# Nanobody mutations at an interleukin-1 interface

The target is interleukin-1 from Perissodactyla: MCSLPMARYYIIKDADQKSLYLKAGQLLVGDPDSDNCCAEKICILPNRGLDRTKVPIFLGIQGGSRCLACVETGDGPSLQLEDVNIEDLYKGGEEATRFTFFQRSMGSAFRLEAAAWPGWFLCGPAEPQQPVRLTKESEPSPCTEFYFEQSR

The starting nanobody, numbered sequentially along its chain, is: EVQLVESGGGLVQAGGSLRLSCAASGRTSDLFAVGWFRQAPGKERTFVARILLFYDVTYYADSVKGRFTISRDNAKNTVYLQMNSLKPEDTAIYYCAAKEWGTPEDEYQYWGQGTQVTVSS

The two are predicted to dock like this:
Amino acid sequence: MCSLPMARYYIIKDADQKSLYLKAGQLLVGDPDSDNCCAEKICILPNRGLDRTKVPIFLGIQGGSRCLACVETGDGPSLQLEDVNIEDLYKGGEEATRFTFFQRSMGSAFRLEAAAWPGWFLCGPAEPQQPVRLTKESEPSPCTEFYFEQSR
Amino acid sequence: EVQLVESGGGLVQAGGSLRLSCAASGRTSDLFAVGWFRQAPGKERTFVARILLFYDVTYYADSVKGRFTISRDNAKNTVYLQMNSLKPEDTAIYYCAAKEWGTPEDEYQYWGQGTQVTVSS
Repeated sequence: MCSLPMARYYIIKDADQKSLYLKAGQLLVGDPDSDNCCAEKICILPNRGLDRTKVPIFLGIQGGSRCLACVETGDGPSLQLEDVNIEDLYKGGEEATRFTFFQRSMGSAFRLEAAAWPGWFLCGPAEPQQPVRLTKESEPSPCTEFYFEQSR
Repeated sequence: EVQLVESGGGLVQAGGSLRLSCAASGRTSDLFAVGWFRQAPGKERTFVARILLFYDVTYYADSVKGRFTISRDNAKNTVYLQMNSLKPEDTAIYYCAAKEWGTPEDEYQYWGQGTQVTVSS
């Protein structure tokens, strides 16, 4: 059973109805019940300091106490989970670009583009129970398409 | 649940101005955008303007750009459509609509009952 705080939260699913969930400090895509886990409730807040027409957002986990970040690794960006409060980012955190994703609509789905790394998108690999990662777009891929479901 | 109530419609002469209001009540904290649509007699409902609530980004149909302005007052949970330089072609029922975060691109979840705007020559 999942216990959730009172806040604006979303369950994020891929095109195959696999959910984002947390296990052993990693954000995975798959069937959380198979790992004795619950779907992670993702906290979303706007970044008002970037090009607002691109719908820039922060993505938080664990009630917004940690956030998804895009960090440089010699071979391109990598997705990391950093211990930063999403509300601190919202209140005017400087250098917030590494925590920002552009929420791009694609019909009924959304893609999440790393603001600091144009052309790189959040990706849920097809293999179940694998970590969410960033992938470079050379062409649109179903692994970058997500659906947001409001938490009840 | 969100409820939307339009007001401010009426009869106005061509070249005149009118301000429409859309008051939102209920669970308004999850709303992403509010828009105005209009429907002339015998025609399909068409987009007029929209505002992204937390970003204050506005979009307009080409037919109203420069004449209409969408704005909001967060203290009153109200979105306005200021209509200037009105033309007989602007005659329609104007609907307020709202959508939550994560709603598919051209979908609006909540609709008001509409307010009539009539522009006489």

Every structure and effect described here comes from computational prediction, not from measurement.

## 1. S29L/D30G

In the binder's CDR1, S29 makes a backbone hydrogen bond with target R8, while D30 only grazes target R8 and Q150. With S29L/D30G, predicted affinity decreases sharply, and the starting design stays. The mutant has no reliable binding pose. Leucine's bulk or glycine's flexibility could unsettle the loop, but the pair does not separate these effects.

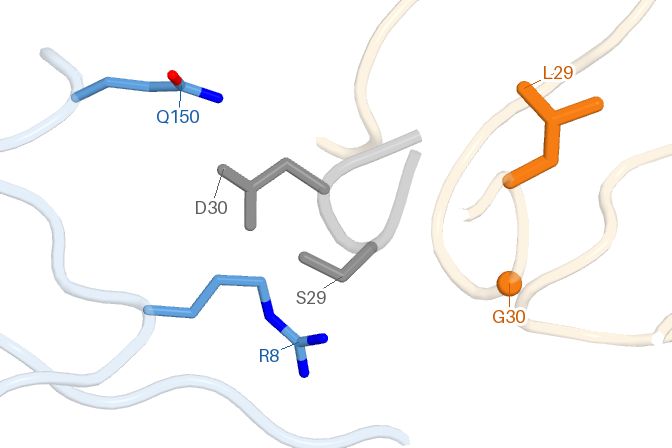
S29L/D30G near target R8 and Q150, with old side chains gray, new ones orange and target residues blue. These views use one predicted model apiece and draw its polar contacts as dashes; a bond that most other predictions lack is treated as absent in the text.

## 2. S29F

Here binder S29, the backbone partner of target R8, alone becomes phenylalanine. The result is a large decrease in predicted affinity, and the mutation is dropped. No convincing pose emerges, perhaps because a ring does not fit where the small serine sits.

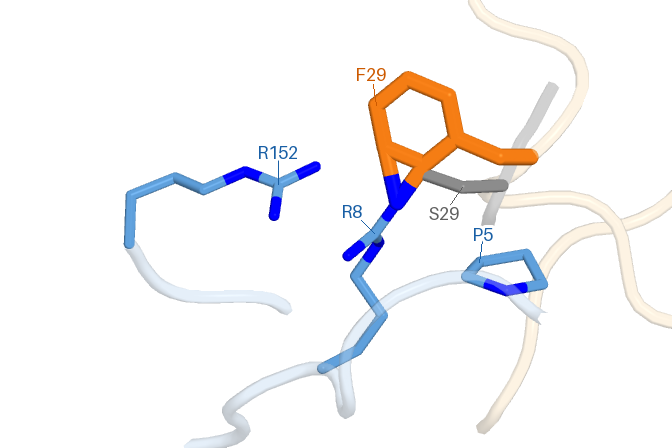
S29F with target P5, R8 and R152.

## 3. G102L

Binder G102, in CDR3, has no side chain and only brushes target Q103, F110 and F148. Predicted affinity increases with leucine, making this the best design so far. L102 packs against all three residues and target Y10, probably filling a largely aromatic hollow that glycine leaves empty. The gain comes even though binder S29 loses its bond to target R8, and binder W101 its packing on target Y10 and I57.

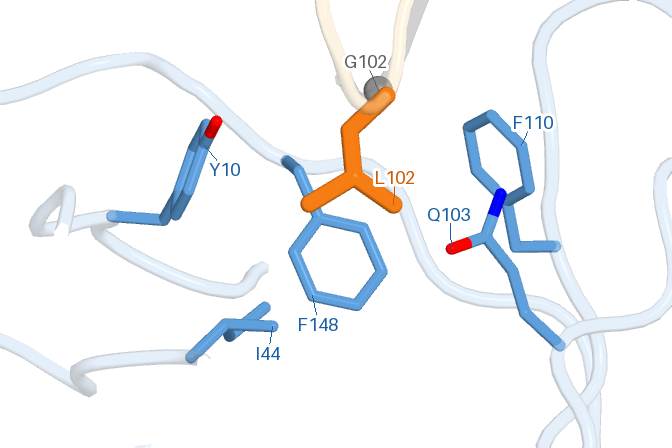
G102L among target Y10, I44, Q103, F110 and F148.

## 4. Y55M

In CDR2, binder Y55 packs against target P46, R52, V55 and P56, makes a backbone hydrogen bond with R52, and hydrogen-bonds to the backbone of P56. Methionine brings a steep decrease in predicted affinity, so tyrosine stays. The model finds no dependable pose. A flexible, nonpolar chain probably cannot replace a flat ring tipped with a hydroxyl.

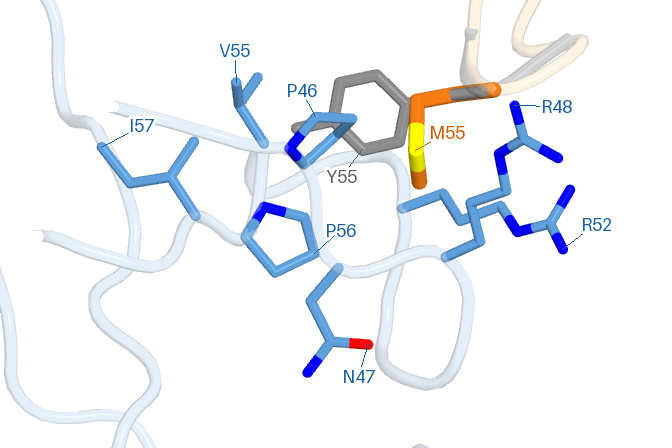
Y55M with target P46, R52, V55 and P56.

## 5. T103V

This mutation swaps a hydroxyl for a methyl at binder T103, a CDR3 residue in marginal contact with target F110. Predicted affinity decreases, and threonine is kept. Valine touches F110 just as lightly, but binder E105 loses its hydrogen bonds and packing with target G107. The hydroxyl may help hold the loop in shape.

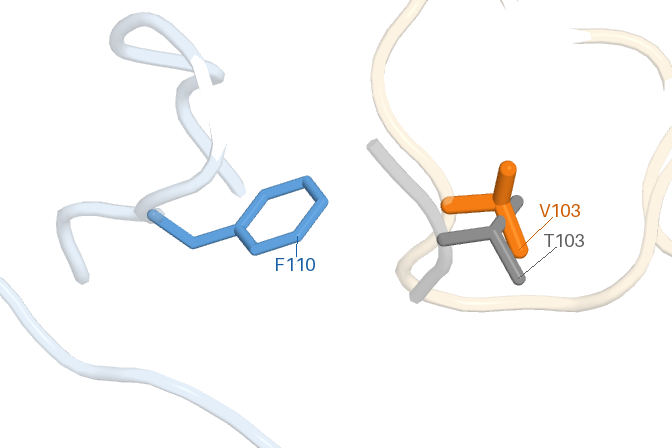
T103V beside target F110.

## 6. L31W/F54D

Binder L31, in CDR1, has no lasting target contact, and F54, in CDR2, rests on target P5 in the best design so far. Together the mutations increase predicted affinity, and both are carried forward.

W31 only grazes target R8, whereas D54 forms a salt bridge with it and packs on target P46. Elsewhere, binder S29 regains its bond to R8, binder D30 hydrogen-bonds to target Q150, and binder W101 packs on target V55. Charge pairing is a plausible contributor, though this mutant cannot apportion the credit.

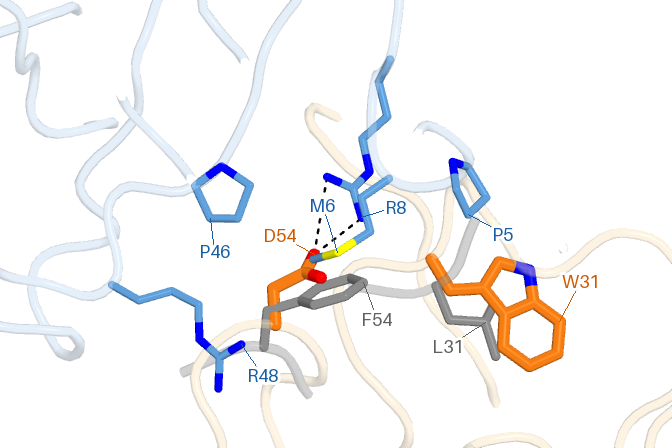
L31W/F54D near target P5, R8, P46 and R48.

## 7. S29F

Phenylalanine now replaces binder S29 in the design carrying W31, D54 and L102, where the serine again makes its backbone bond with target R8. Predicted affinity decreases greatly, and serine remains. As before, no credible pose is found, which suggests that the nearby changes have made no room for a ring.

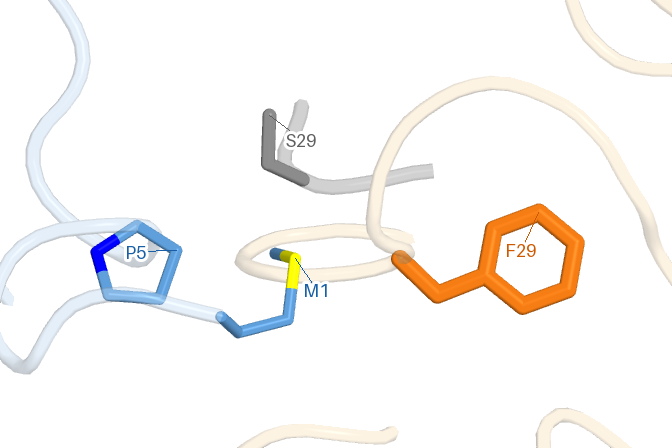
S29F near target M1 and P5.

## 8. D54E/Y55V

This mutant lengthens binder D54, the salt-bridge partner of target R8, and shrinks binder Y55, which lies against target P46, R52, V55 and P56. A large decrease in predicted affinity follows, and neither mutation is kept. The pose is uncertain. Given the Y55M result, losing tyrosine could be explanation enough, so glutamate cannot be judged separately.

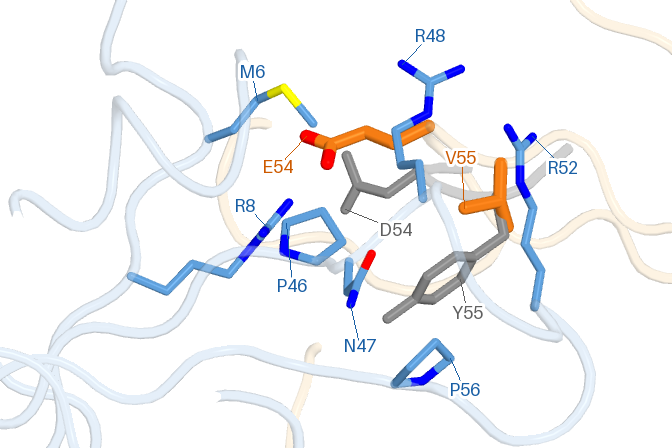
D54E/Y55V with target R8, P46, R48, R52 and P56.

## 9. R27L

Binder R27, in CDR1, sits near target R152, bringing like charges together. With leucine, predicted affinity decreases steeply, so the best design so far stands. Although the mutation removes a possible repulsion, it leaves no trustworthy pose. The contacts do not explain this, though a hydrophobic side chain may disturb the loop.

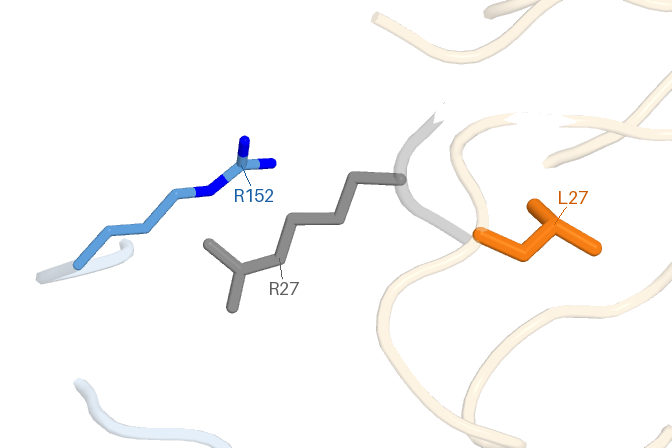
R27L beside target R152.

## 10. F32R

Arginine replaces binder F32, a CDR1 residue that packs on target V55. The decrease in predicted affinity is large, and the mutation is discarded. No pose is well supported. A charged group is probably a poor partner for valine, especially on a surface already rich in arginines.

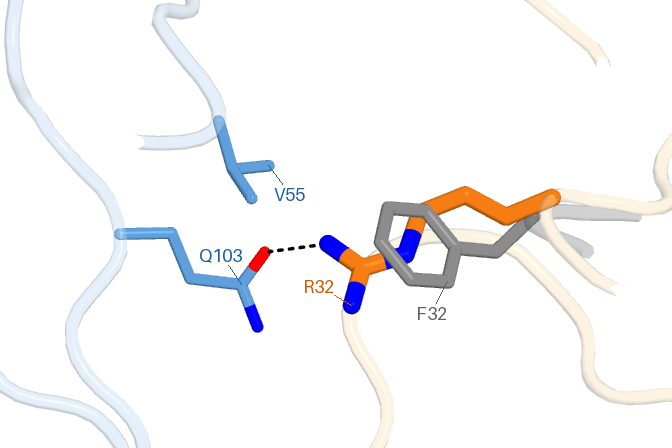
F32R with target V55 and Q103.

## 11. D54N

Binder D54 pairs with target R8 and packs on target P46; asparagine has a similar shape but no charge. Predicted affinity decreases, and aspartate stays. N54 still packs on P46 and makes a backbone hydrogen bond with target R48, but the salt bridge is gone. So are binder D30's bond to target Q150 and binder W101's packing on target V55. The comparison suggests that the negative charge itself is useful.

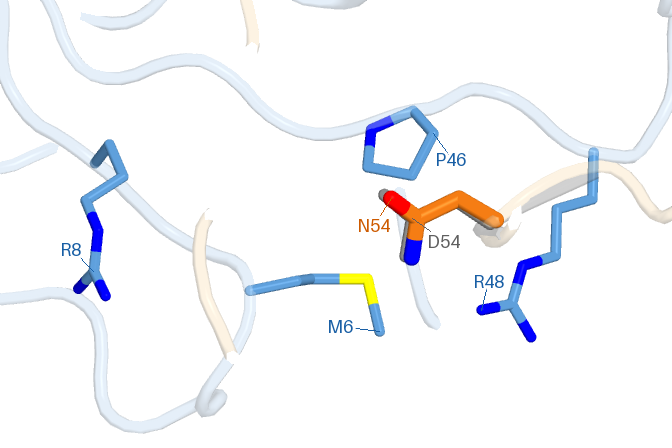
D54N with target R8, P46 and R48.

## 12. Y55D

Aspartate takes the place of binder Y55, whose contacts span target P46, R52, V55 and P56. Predicted affinity decreases drastically, and the mutation is set aside. The binder has no dependable pose. Although target R52 offers a positive charge, a short carboxylate presumably cannot cover the proline and valine surfaces as a ring does.

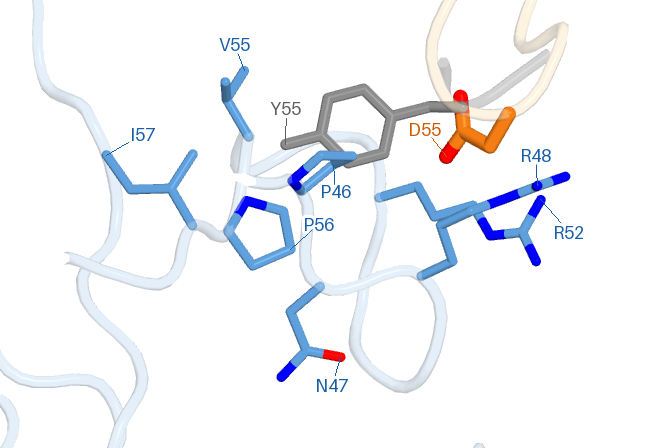
Y55D with target P46, R48, R52, V55 and P56.

## 13. L102F

Binder L102 nestles against target Y10, Q103, F110 and F148. Phenylalanine increases predicted affinity, and this mutant becomes the best design so far. F102 keeps those contacts and also reaches target I44. The progression from glycine through leucine to phenylalanine suggests that the hollow rewards fuller hydrophobic filling, perhaps helped by contacts between aromatic rings.

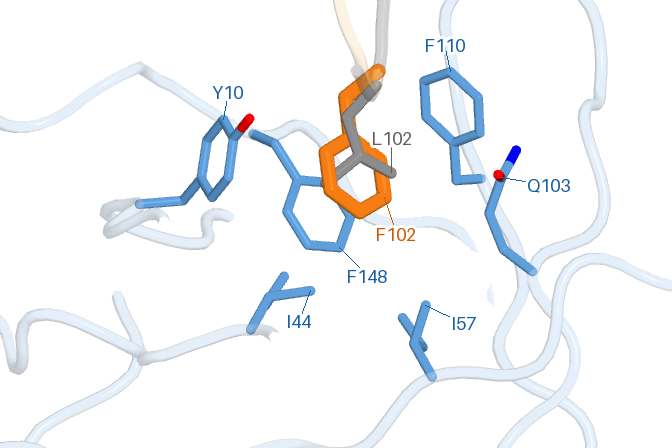
L102F among target Y10, I44, Q103, F110 and F148.

## 14. P104A

In CDR3, binder P104 lies against target S108. Alanine leaves predicted affinity essentially unchanged, and proline is retained. A104 packs on the same serine, so neither the contact nor the loop appears to depend on proline's rigid ring.

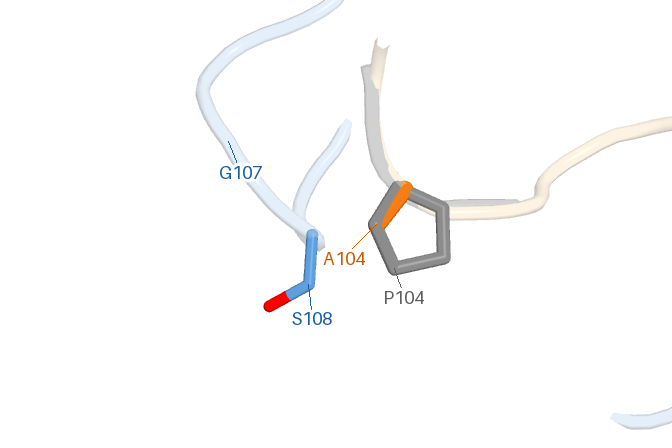
P104A beside target G107 and S108.

## 15. Y55R

Binder Y55, with its packing and hydrogen bonds around target P46, R52, V55 and P56, becomes arginine. Predicted affinity decreases sharply, and tyrosine is kept. The binder adopts a different pose, in which R55 has no consistent target contact. Losing the tyrosine's fit is the likely cause, and repulsion from target R52 may add to it.

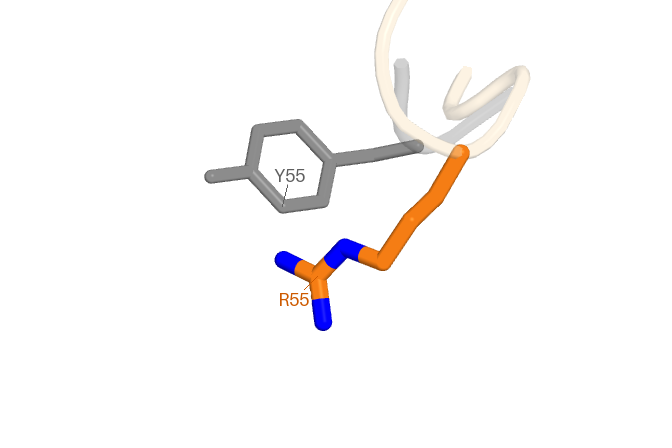
Close-up of the binder's Y55R mutation.

## 16. R27T

In the best design so far, binder R27 only skims target Q150 and R152. Predicted affinity holds about level with threonine, which is not adopted. T27 makes no persistent target contact, so arginine appears dispensable. The R27L result may therefore reflect leucine itself, although it arose in an earlier design.

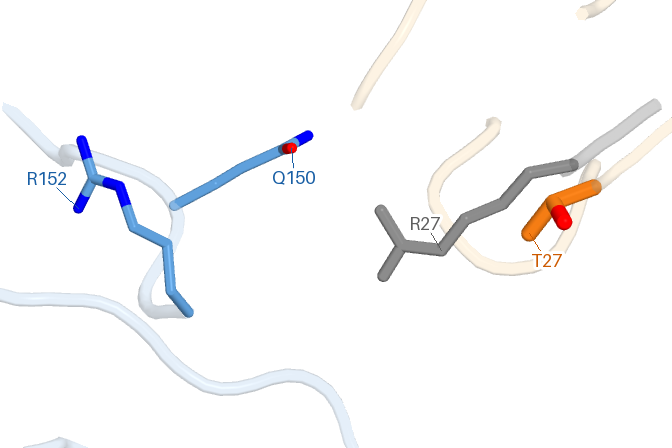
R27T near target Q150 and R152.

## 17. R27N/S29A

This mutant changes binder R27, at the fringe of target Q150 and R152, and binder S29, the backbone partner of target R8. There is no appreciable change in predicted affinity, and neither mutation is carried forward. N27 has no stable target contact, while A29 preserves the backbone bond. Small size thus seems to matter more at position 29 than the hydroxyl does.

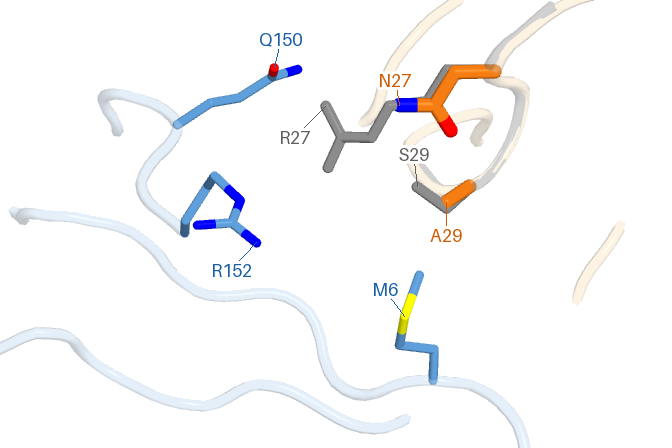
R27N/S29A near target M6, Q150 and R152.

## 18. D54W

Binder D54 now has a salt bridge with target R8, packing on target P46 and a backbone hydrogen bond with target R48. Tryptophan decreases predicted affinity, so aspartate remains. W54 keeps the latter two contacts and packs against R8, but that packing apparently does not make up for the lost charge pair.

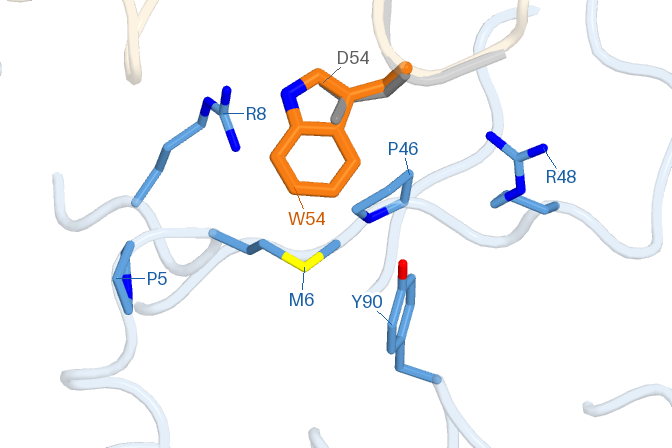
D54W with target P5, R8, P46 and R48.

## The best design and what the target favors

Mutant 13 is the best design overall, carrying L31W/F54D/G102F relative to the start. Its predicted affinity is much higher, and its interface is modelled with confidence.

Its sequence is: EVQLVESGGGLVQAGGSLRLSCAASGRTSDWFAVGWFRQAPGKERTFVARILLDYDVTYYADSVKGRFTISRDNAKNTVYLQMNSLKPEDTAIYYCAAKEWFTPEDEYQYWGQGTQVTVSS

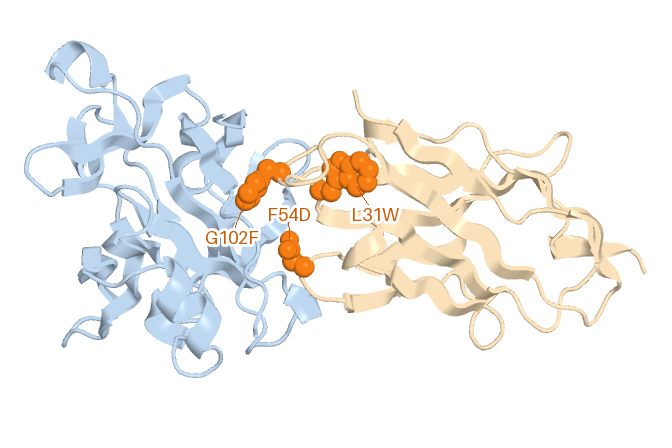
The final complex, with the target pale blue, the binder pale orange and side chains that differ from the start as orange spheres.

The predictions favor a large hydrophobic side chain at binder position 102, with phenylalanine the best of those tried against target Y10, I44, Q103, F110 and F148. They favor tyrosine at binder position 55, where it combines packing and hydrogen bonding around target P46, R52, V55 and P56. Aspartate suits binder position 54, opposite target R8, better than asparagine or tryptophan.

Around these anchors, the predictions favor a small residue at binder position 29, threonine at 103, and phenylalanine over arginine at 32. Binder position 27 tolerates the polar replacements tried, and 104 accepts alanine. The contribution of binder W31 is never isolated. Several supporting contacts also go untested: binder D56 pairs with target R48, binder E100 hydrogen-bonds to target Q150, and binder W101 packs on target R8, V55 and I57.

On the binder, the predictions argue against replacing Y55, removing the charge at 54, or placing bulk at 29, leucine at 27, arginine at 32 or valine at 103.